Engineer: The target is a dinitrogenase iron-molybdenum cofactor biosynthesis protein from Bacillota, possibly just one domain of it: MLIAVSAFGKNQDSEVNPRLGRCEYFVLYDTDTDKYSSIDNTGRFSQGAAGIATASLLSNQKVQVVITGNIGPNAYTALEAAGIEVFTGAKGTAQDVIKDYQKDLLSKANAPNVGPHGR

The starting binder is a 115-residue nanobody: QVQLVESGGALVQPGGSLRLSCAASGFISNIILARWYRQAPGKEREWVAGMNYEKGKTSYEDSVKGRFTISRDDARNTVYLQMNSLKPEDTAVYYCNVINKSEYWGQGTQVTVSS

Co-folded model of the target and the binder:
Amino acid sequence: MLIAVSAFGKNQDSEVNPRLGRCEYFVLYDTDTDKYSSIDNTGRFSQGAAGIATASLLSNQKVQVVITGNIGPNAYTALEAAGIEVFTGAKGTAQDVIKDYQKDLLSKANAPNVGPHGR
Amino acid sequence: QVQLVESGGALVQPGGSLRLSCAASGFISNIILARWYRQAPGKEREWVAGMNYEKGKTSYEDSVKGRFTISRDDARNTVYLQMNSLKPEDTAVYYCNVINKSEYWGQGTQVTVSS
């Protein structure tokens, strides 16, 4: 299973970026191989559609779970349509929040928790 | 400014027990999560235990499950780690971590398990 964390940097010690659509990178963790990797979030450059572009990026990478601080309505709708589960309220490093997720200590998003543009 | 201070670290024999405390100096609103970490000399920081305040769920690293218990006392604004059946491999500096929209760390307390 492939888990993505919205992050400021490329590695497992990178801090969670609370803004899903505008984050610089996704730190990826493969639960089958116990391996970290990263991708650039090219969706962050999309004018007014970063959430949708980000959801498309994660779907193409075959991400099944995304962990972030906040999620807006456009990203939530797009990720739900792609069958990607979203967990919010995450803080710390990518490694920290992946452990929290695996231990069922994060809350699954059932609705957006911020308005458009992460506000 | 809220500060976290850990206490209760000591030297104990194998099989012994300790209770660590993590006290906040002031009010912290809307806590989401509390965590305990540990770091042994020459090793990376290790996640030990966590508690989700909304769900009331606690979880533990496999090596401490059944021996350690995370808990809280909201009246005292304190998080605890009860450590039973201590082993030499539990020797580390223990750190508490509390999360709301900000993240708070303590400075650590030393636990040493040795004959």

Where does it sit?

Analyst: Mainly against the target's helical D96, K99, D100 and K103 and the loop residues K91, D104 and L105. Numbering is sequential along each chain, with no antibody scheme. All structures and binding effects here are computed rather than measured.

Engineer: The first candidate is L33H, in CDR1, where leucine rests against target L105. Does it give the target a stronger partner than the starting design, our reference?

Analyst: No, a far weaker one is predicted, with no reliable binding pose. A polar imidazole ring probably suits the neighbouring target leucine poorly.

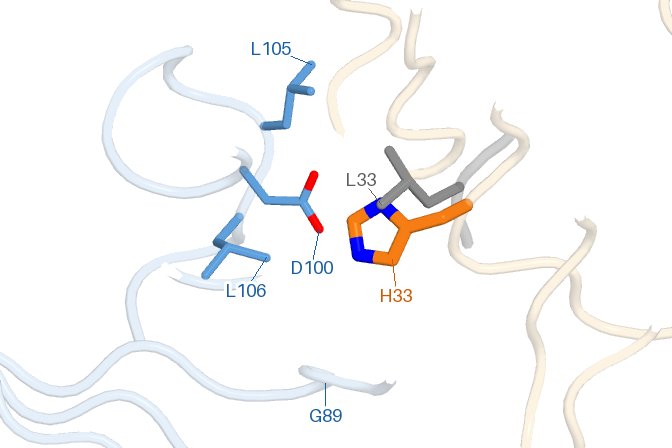
L33H with target G89, D100, L105 and L106; in close-ups the old side chain is gray, the new one orange and target residues blue. In every panel, a dashed line is a polar contact in that particular model; the text counts only contacts that most of the models share.

Engineer: S102 in CDR3 only grazes target K91. After S102D, how well does the nanobody bind?

Analyst: Probably about as well as before, by the prediction, so the reference stays. Aspartate also just grazes K91, apparently too marginal a contact for their opposite charges to help.

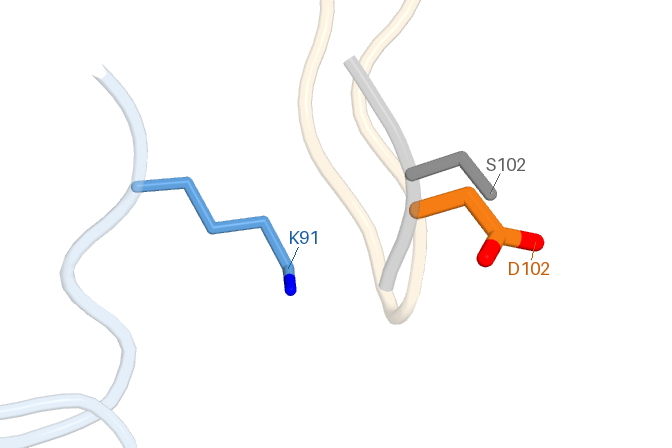
S102D with target K91.

Engineer: G50 in CDR2 has faint contact with target L105. If G50K were built, would it beat the reference?

Analyst: Probably not; it is predicted to fall far short, and no convincing complex emerges. Glycine has no side chain, and there may be no room here for a long, charged one.

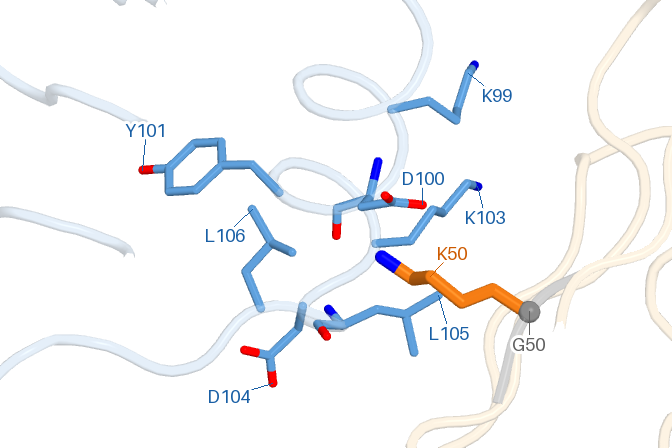
G50K laid onto the reference pose, with target K99, D100, Y101, K103, D104, L105 and L106.

Engineer: T58 in CDR2 also brushes target L105. Is T58S favourable or unfavourable for binding?

Analyst: Neither; it looks neutral in the prediction and is not kept. Serine brushes L105 too, suggesting that threonine's extra methyl group contributes little.

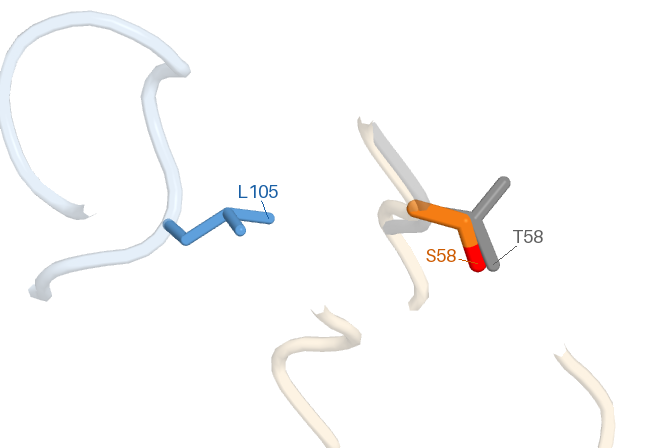
T58S with target L105.

Engineer: R35 in CDR1 forms a hydrogen bond to the backbone of target K91 and a salt bridge with target D100. Tighter or looser after R35K?

Analyst: Looser, as modelled. The pose shifts, and lysine instead lies against target L105 and hydrogen-bonds to its backbone. Binder L33 gains contact with target L106, and binder N52 and K55 add contacts with target D104. However, binder Y37 loses target D96, and binder W47 loses target K99. Charge alone seems insufficient: arginine's longer reach and branched tip probably let it hold two partners at once.

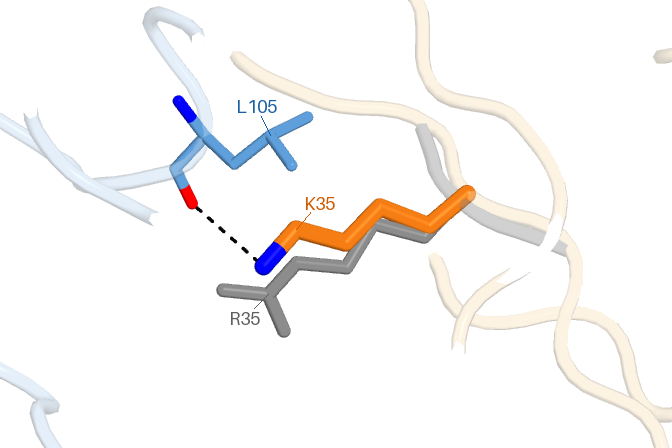
R35K with target L105, the old binder laid onto the new pose.

Engineer: Back at binder T58, with its light touch on target L105, does T58R make a stronger partner?

Analyst: No, an equivalent one is expected, and the reference stands. Arginine hardly meets L105 either. Since both serine and arginine are tolerated, this side chain probably points mostly toward solvent.

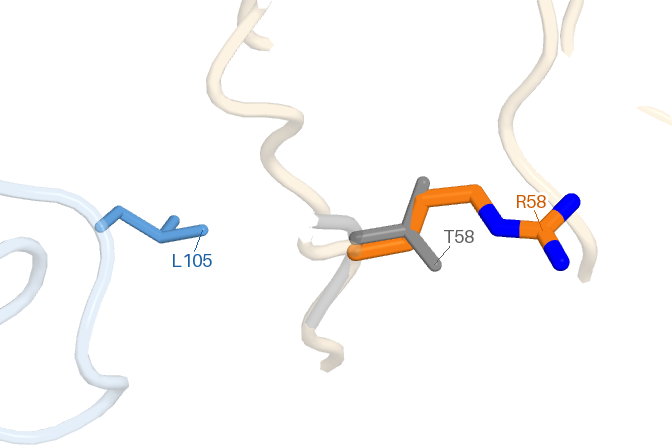
T58R with target L105.

Engineer: N52 in CDR2 sits against target L105 and hydrogen-bonds to its backbone. How well does the N52L candidate bind?

Analyst: Much less well than the reference, the prediction suggests, and its placement becomes uncertain. Leucine is similar in size, but its side chain cannot hydrogen-bond, which may leave the target backbone without a partner.

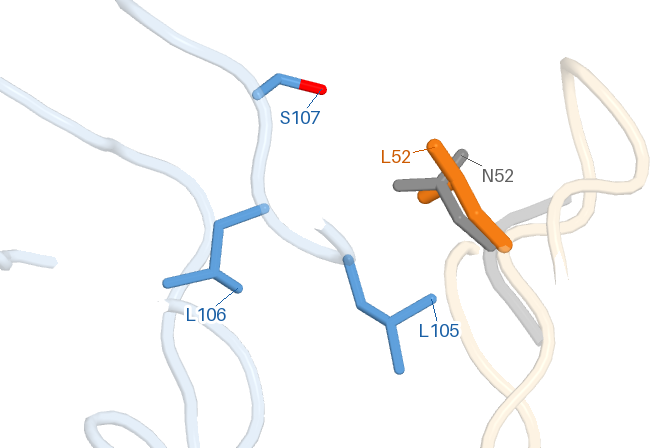
N52L laid onto the reference pose, with target L105, L106 and S107.

Engineer: E103 in CDR3 leans on target K91 and lies close to target E15 and D96. Would an E103Q variant outdo the reference?

Analyst: Most likely, yes. Predicted binding improves, and this becomes the reference. Glutamine keeps the K91 contact, though binder W47 loses its hydrogen bond to target D100 and its packing with target L105. The likely gain is relief from repulsion, since the swap preserves shape while removing a negative charge near two acidic target residues.

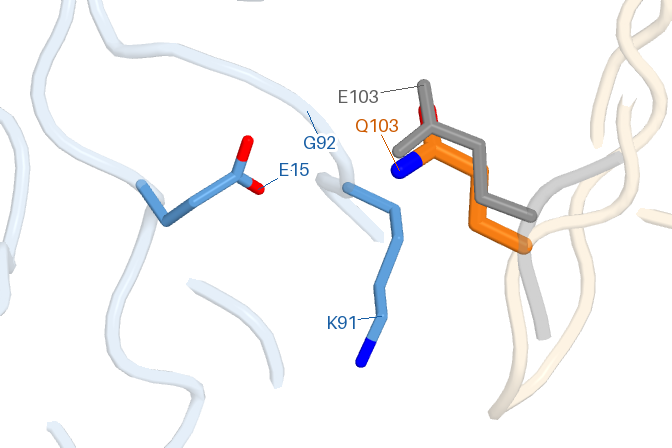
E103Q with target E15, K91 and G92.

Engineer: With E103Q carried forward, binder R35 still holds the target's K91 backbone and D100. Is R35Q favourable or unfavourable?

Analyst: Strongly unfavourable in the prediction, leaving no dependable pose. Glutamine can hydrogen-bond, but it is shorter and neutral, so it cannot form the salt bridge and probably cannot span both partners.

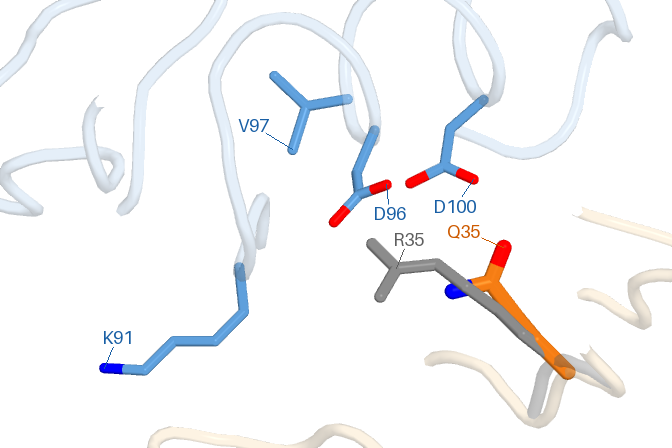
R35Q laid onto the reference pose, with target K91, D96, V97 and D100.

Engineer: In this reference, binder N52 keeps its contacts with target L105 and also hydrogen-bonds to target S107. Tighter or looser after N52D?

Analyst: Far looser, as computed, with no well-defined complex. Aspartate has nearly the same shape but adds a negative charge and lacks the amide's hydrogen-bond donor. Together with the leucine result, that suggests the donor matters.

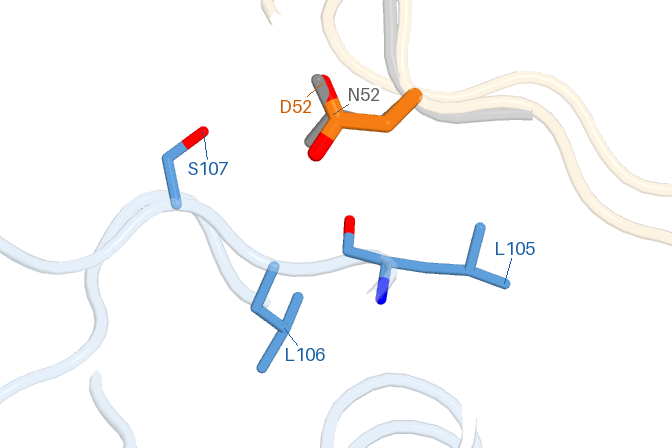
N52D laid onto the reference pose, with target L105, L106 and S107.

Engineer: I31 in CDR1 has no consistent contact with the target. Is binding increased, decreased or unchanged by I31V?

Analyst: Essentially unchanged, as modelled, so the swap is left out. Valine makes no lasting contact either, and trimming one carbon away from the interface presumably costs little.

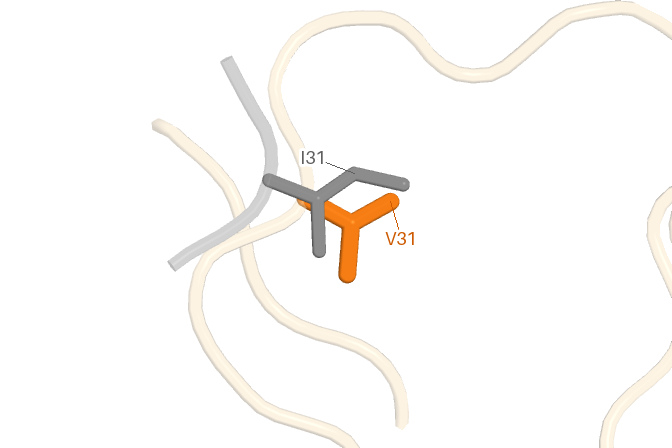
I31V, with no target residue close enough to be drawn.

Engineer: R35Y puts tyrosine where the binder's arginine links the target's K91 backbone and D100. Does the target get a stronger partner?

Analyst: No, a much weaker one is predicted, without a trustworthy pose. The rigid, uncharged ring probably cannot reproduce that link. Lysine, glutamine and tyrosine all fall short, and lysine least so, which points to both charge and geometry.

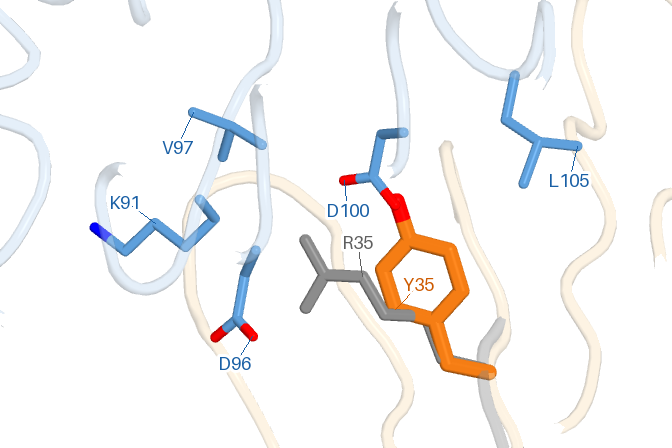
R35Y laid onto the reference pose, with target K91, D96, V97, D100 and L105.

Engineer: M51 in CDR2 scarcely reaches target L105. After M51E, how well does the nanobody bind?

Analyst: It is expected to bind far less well, and it finds no clear placement. So slight a contact does not explain that. Methionine may face into the nanobody's core, where a charge could disturb CDR2.

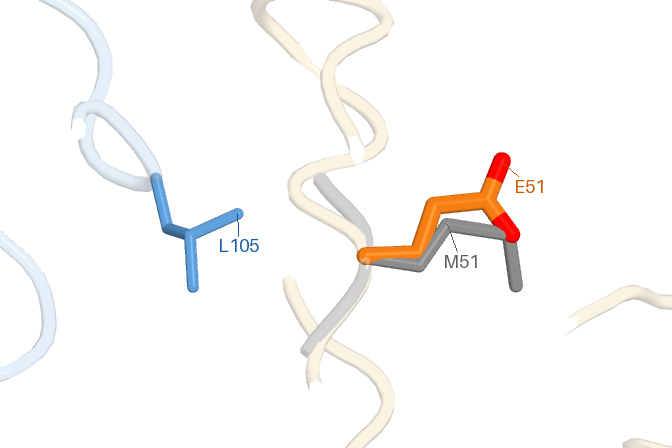
M51E laid onto the reference pose, with target L105.

Engineer: I99 in CDR3 presses against target K91. Assuming I99L were built, would it beat the reference?

Analyst: Probably not; its computed binding falls far short. Leucine still presses against K91, so the contacts offer no explanation. Isoleucine branches closer to the backbone, which might matter for the fit or for the shape of CDR3.

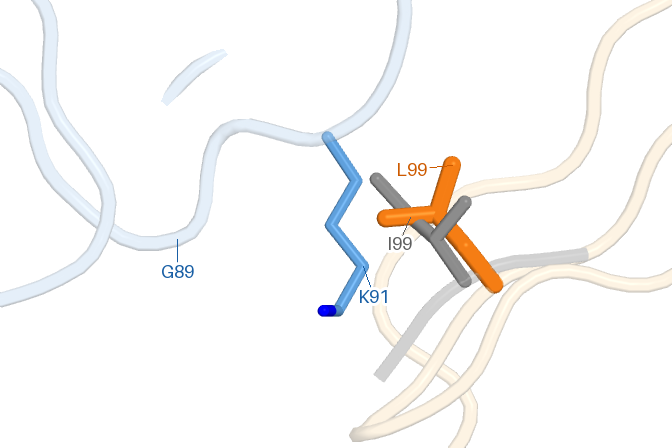
I99L with target G89 and K91.

Engineer: I32 in CDR1 rests on target G89. Is I32Y favourable or unfavourable?

Analyst: Favourable, by the prediction, and it joins E103Q in the reference. Tyrosine keeps the G89 contact, packs against target L106 and S107, and hydrogen-bonds to the backbones of target T88 and S107. Binder L33 loses its packing with target L105. The larger, hydroxyl-tipped side chain seems to outweigh that loss by bridging two stretches of the target chain.

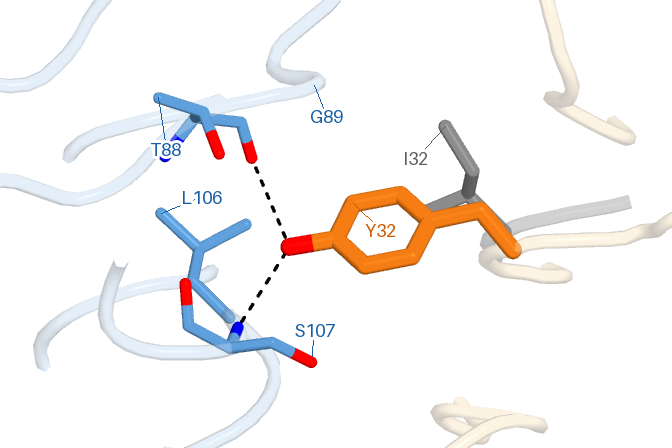
I32Y with target T88, G89, L106 and S107.

Engineer: Binder T58 still only skims target L105. Tighter or looser after T58P?

Analyst: Looser is the prediction. Proline has no stable target contact, and binder K57 stops packing against target D104, although binder L33 regains target L105. Since serine and arginine are tolerated here, the likely trouble is proline's constrained backbone and missing amide hydrogen, which could distort its neighbours.

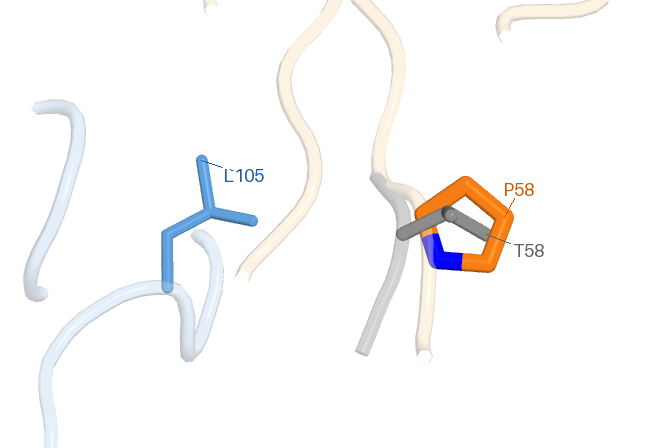
T58P with target L105.

Engineer: In the reference, binder L33 now makes only glancing contact with target D100 and L105. How would you classify the effect of L33D on binding?

Analyst: Greatly decreased, as computed, with no credible pose. Aspartate would put a negative charge near acidic D100 and nonpolar L105. Histidine also fares badly, so this position seems to need a hydrophobic residue even when its direct contact is light.

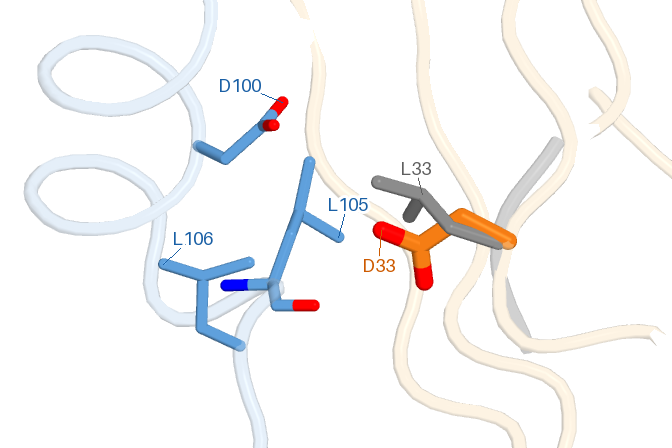
L33D laid onto the reference pose, with target D100, L105 and L106.

Engineer: Binder Y32 hydrogen-bonds to the target's T88 and S107 backbones and lies against its G89, L106 and S107. Does Y32T make a stronger partner?

Analyst: No, a weaker one is predicted, so tyrosine stays. Threonine makes no persistent target contact. It has a hydroxyl too, but is probably too short to deliver it to those backbones.

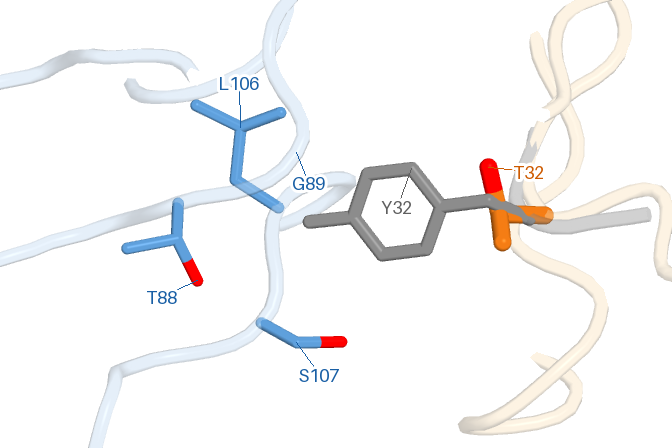
Y32T with target T88, G89, L106 and S107.

Engineer: Which design comes out best overall?

Analyst: The one carrying I32Y and E103Q. Its predicted binding is far better than the starting design's, and its interface is modelled with confidence. Its sequence is: QVQLVESGGALVQPGGSLRLSCAASGFISNIYLARWYRQAPGKEREWVAGMNYEKGKTSYEDSVKGRFTISRDDARNTVYLQMNSLKPEDTAVYYCNVINKSQYWGQGTQVTVSS

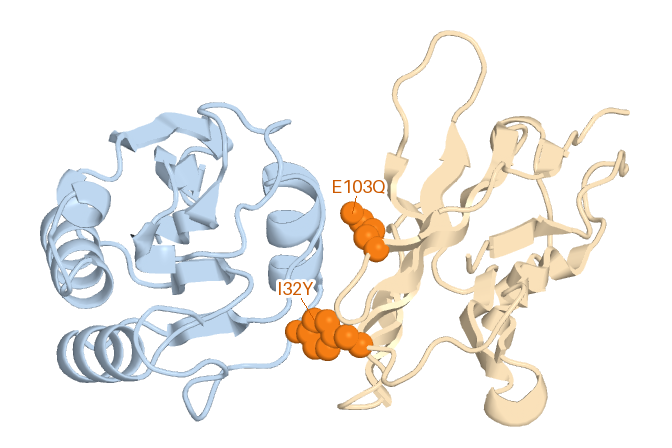
The whole final complex, with the target pale blue, the binder pale orange and the side chains from I32Y and E103Q as orange spheres.

Engineer: What does this target want from a binder?

Analyst: The predictions favour side chains that hydrogen-bond to its backbone and respect its charges. On the binder, that means tyrosine at 32 to reach target T88 and S107, arginine at 35 to link target K91 and D100, and asparagine at 52 for target L105 and S107. Against target K91, they favour isoleucine at binder position 99 and neutral glutamine at 103.

Other binder residues support the modelled interface, though no swap tests them. Y37 and R45 engage target D96, while E61 and D62 pair with target K99 and K103. Binder W47 covers those lysines and target L105, and binder K55 forms a salt bridge with target D104.

The predictions argue against acidic residues at binder positions 33, 51, 52 and 103, histidine at 33, lysine in place of G50, and proline at 58. Positions 31, 58 and 102 tolerate the other swaps tried, without gain. Chemical resemblance is no guarantee, since R35K, N52D and I99L all look conservative and all weaken predicted binding.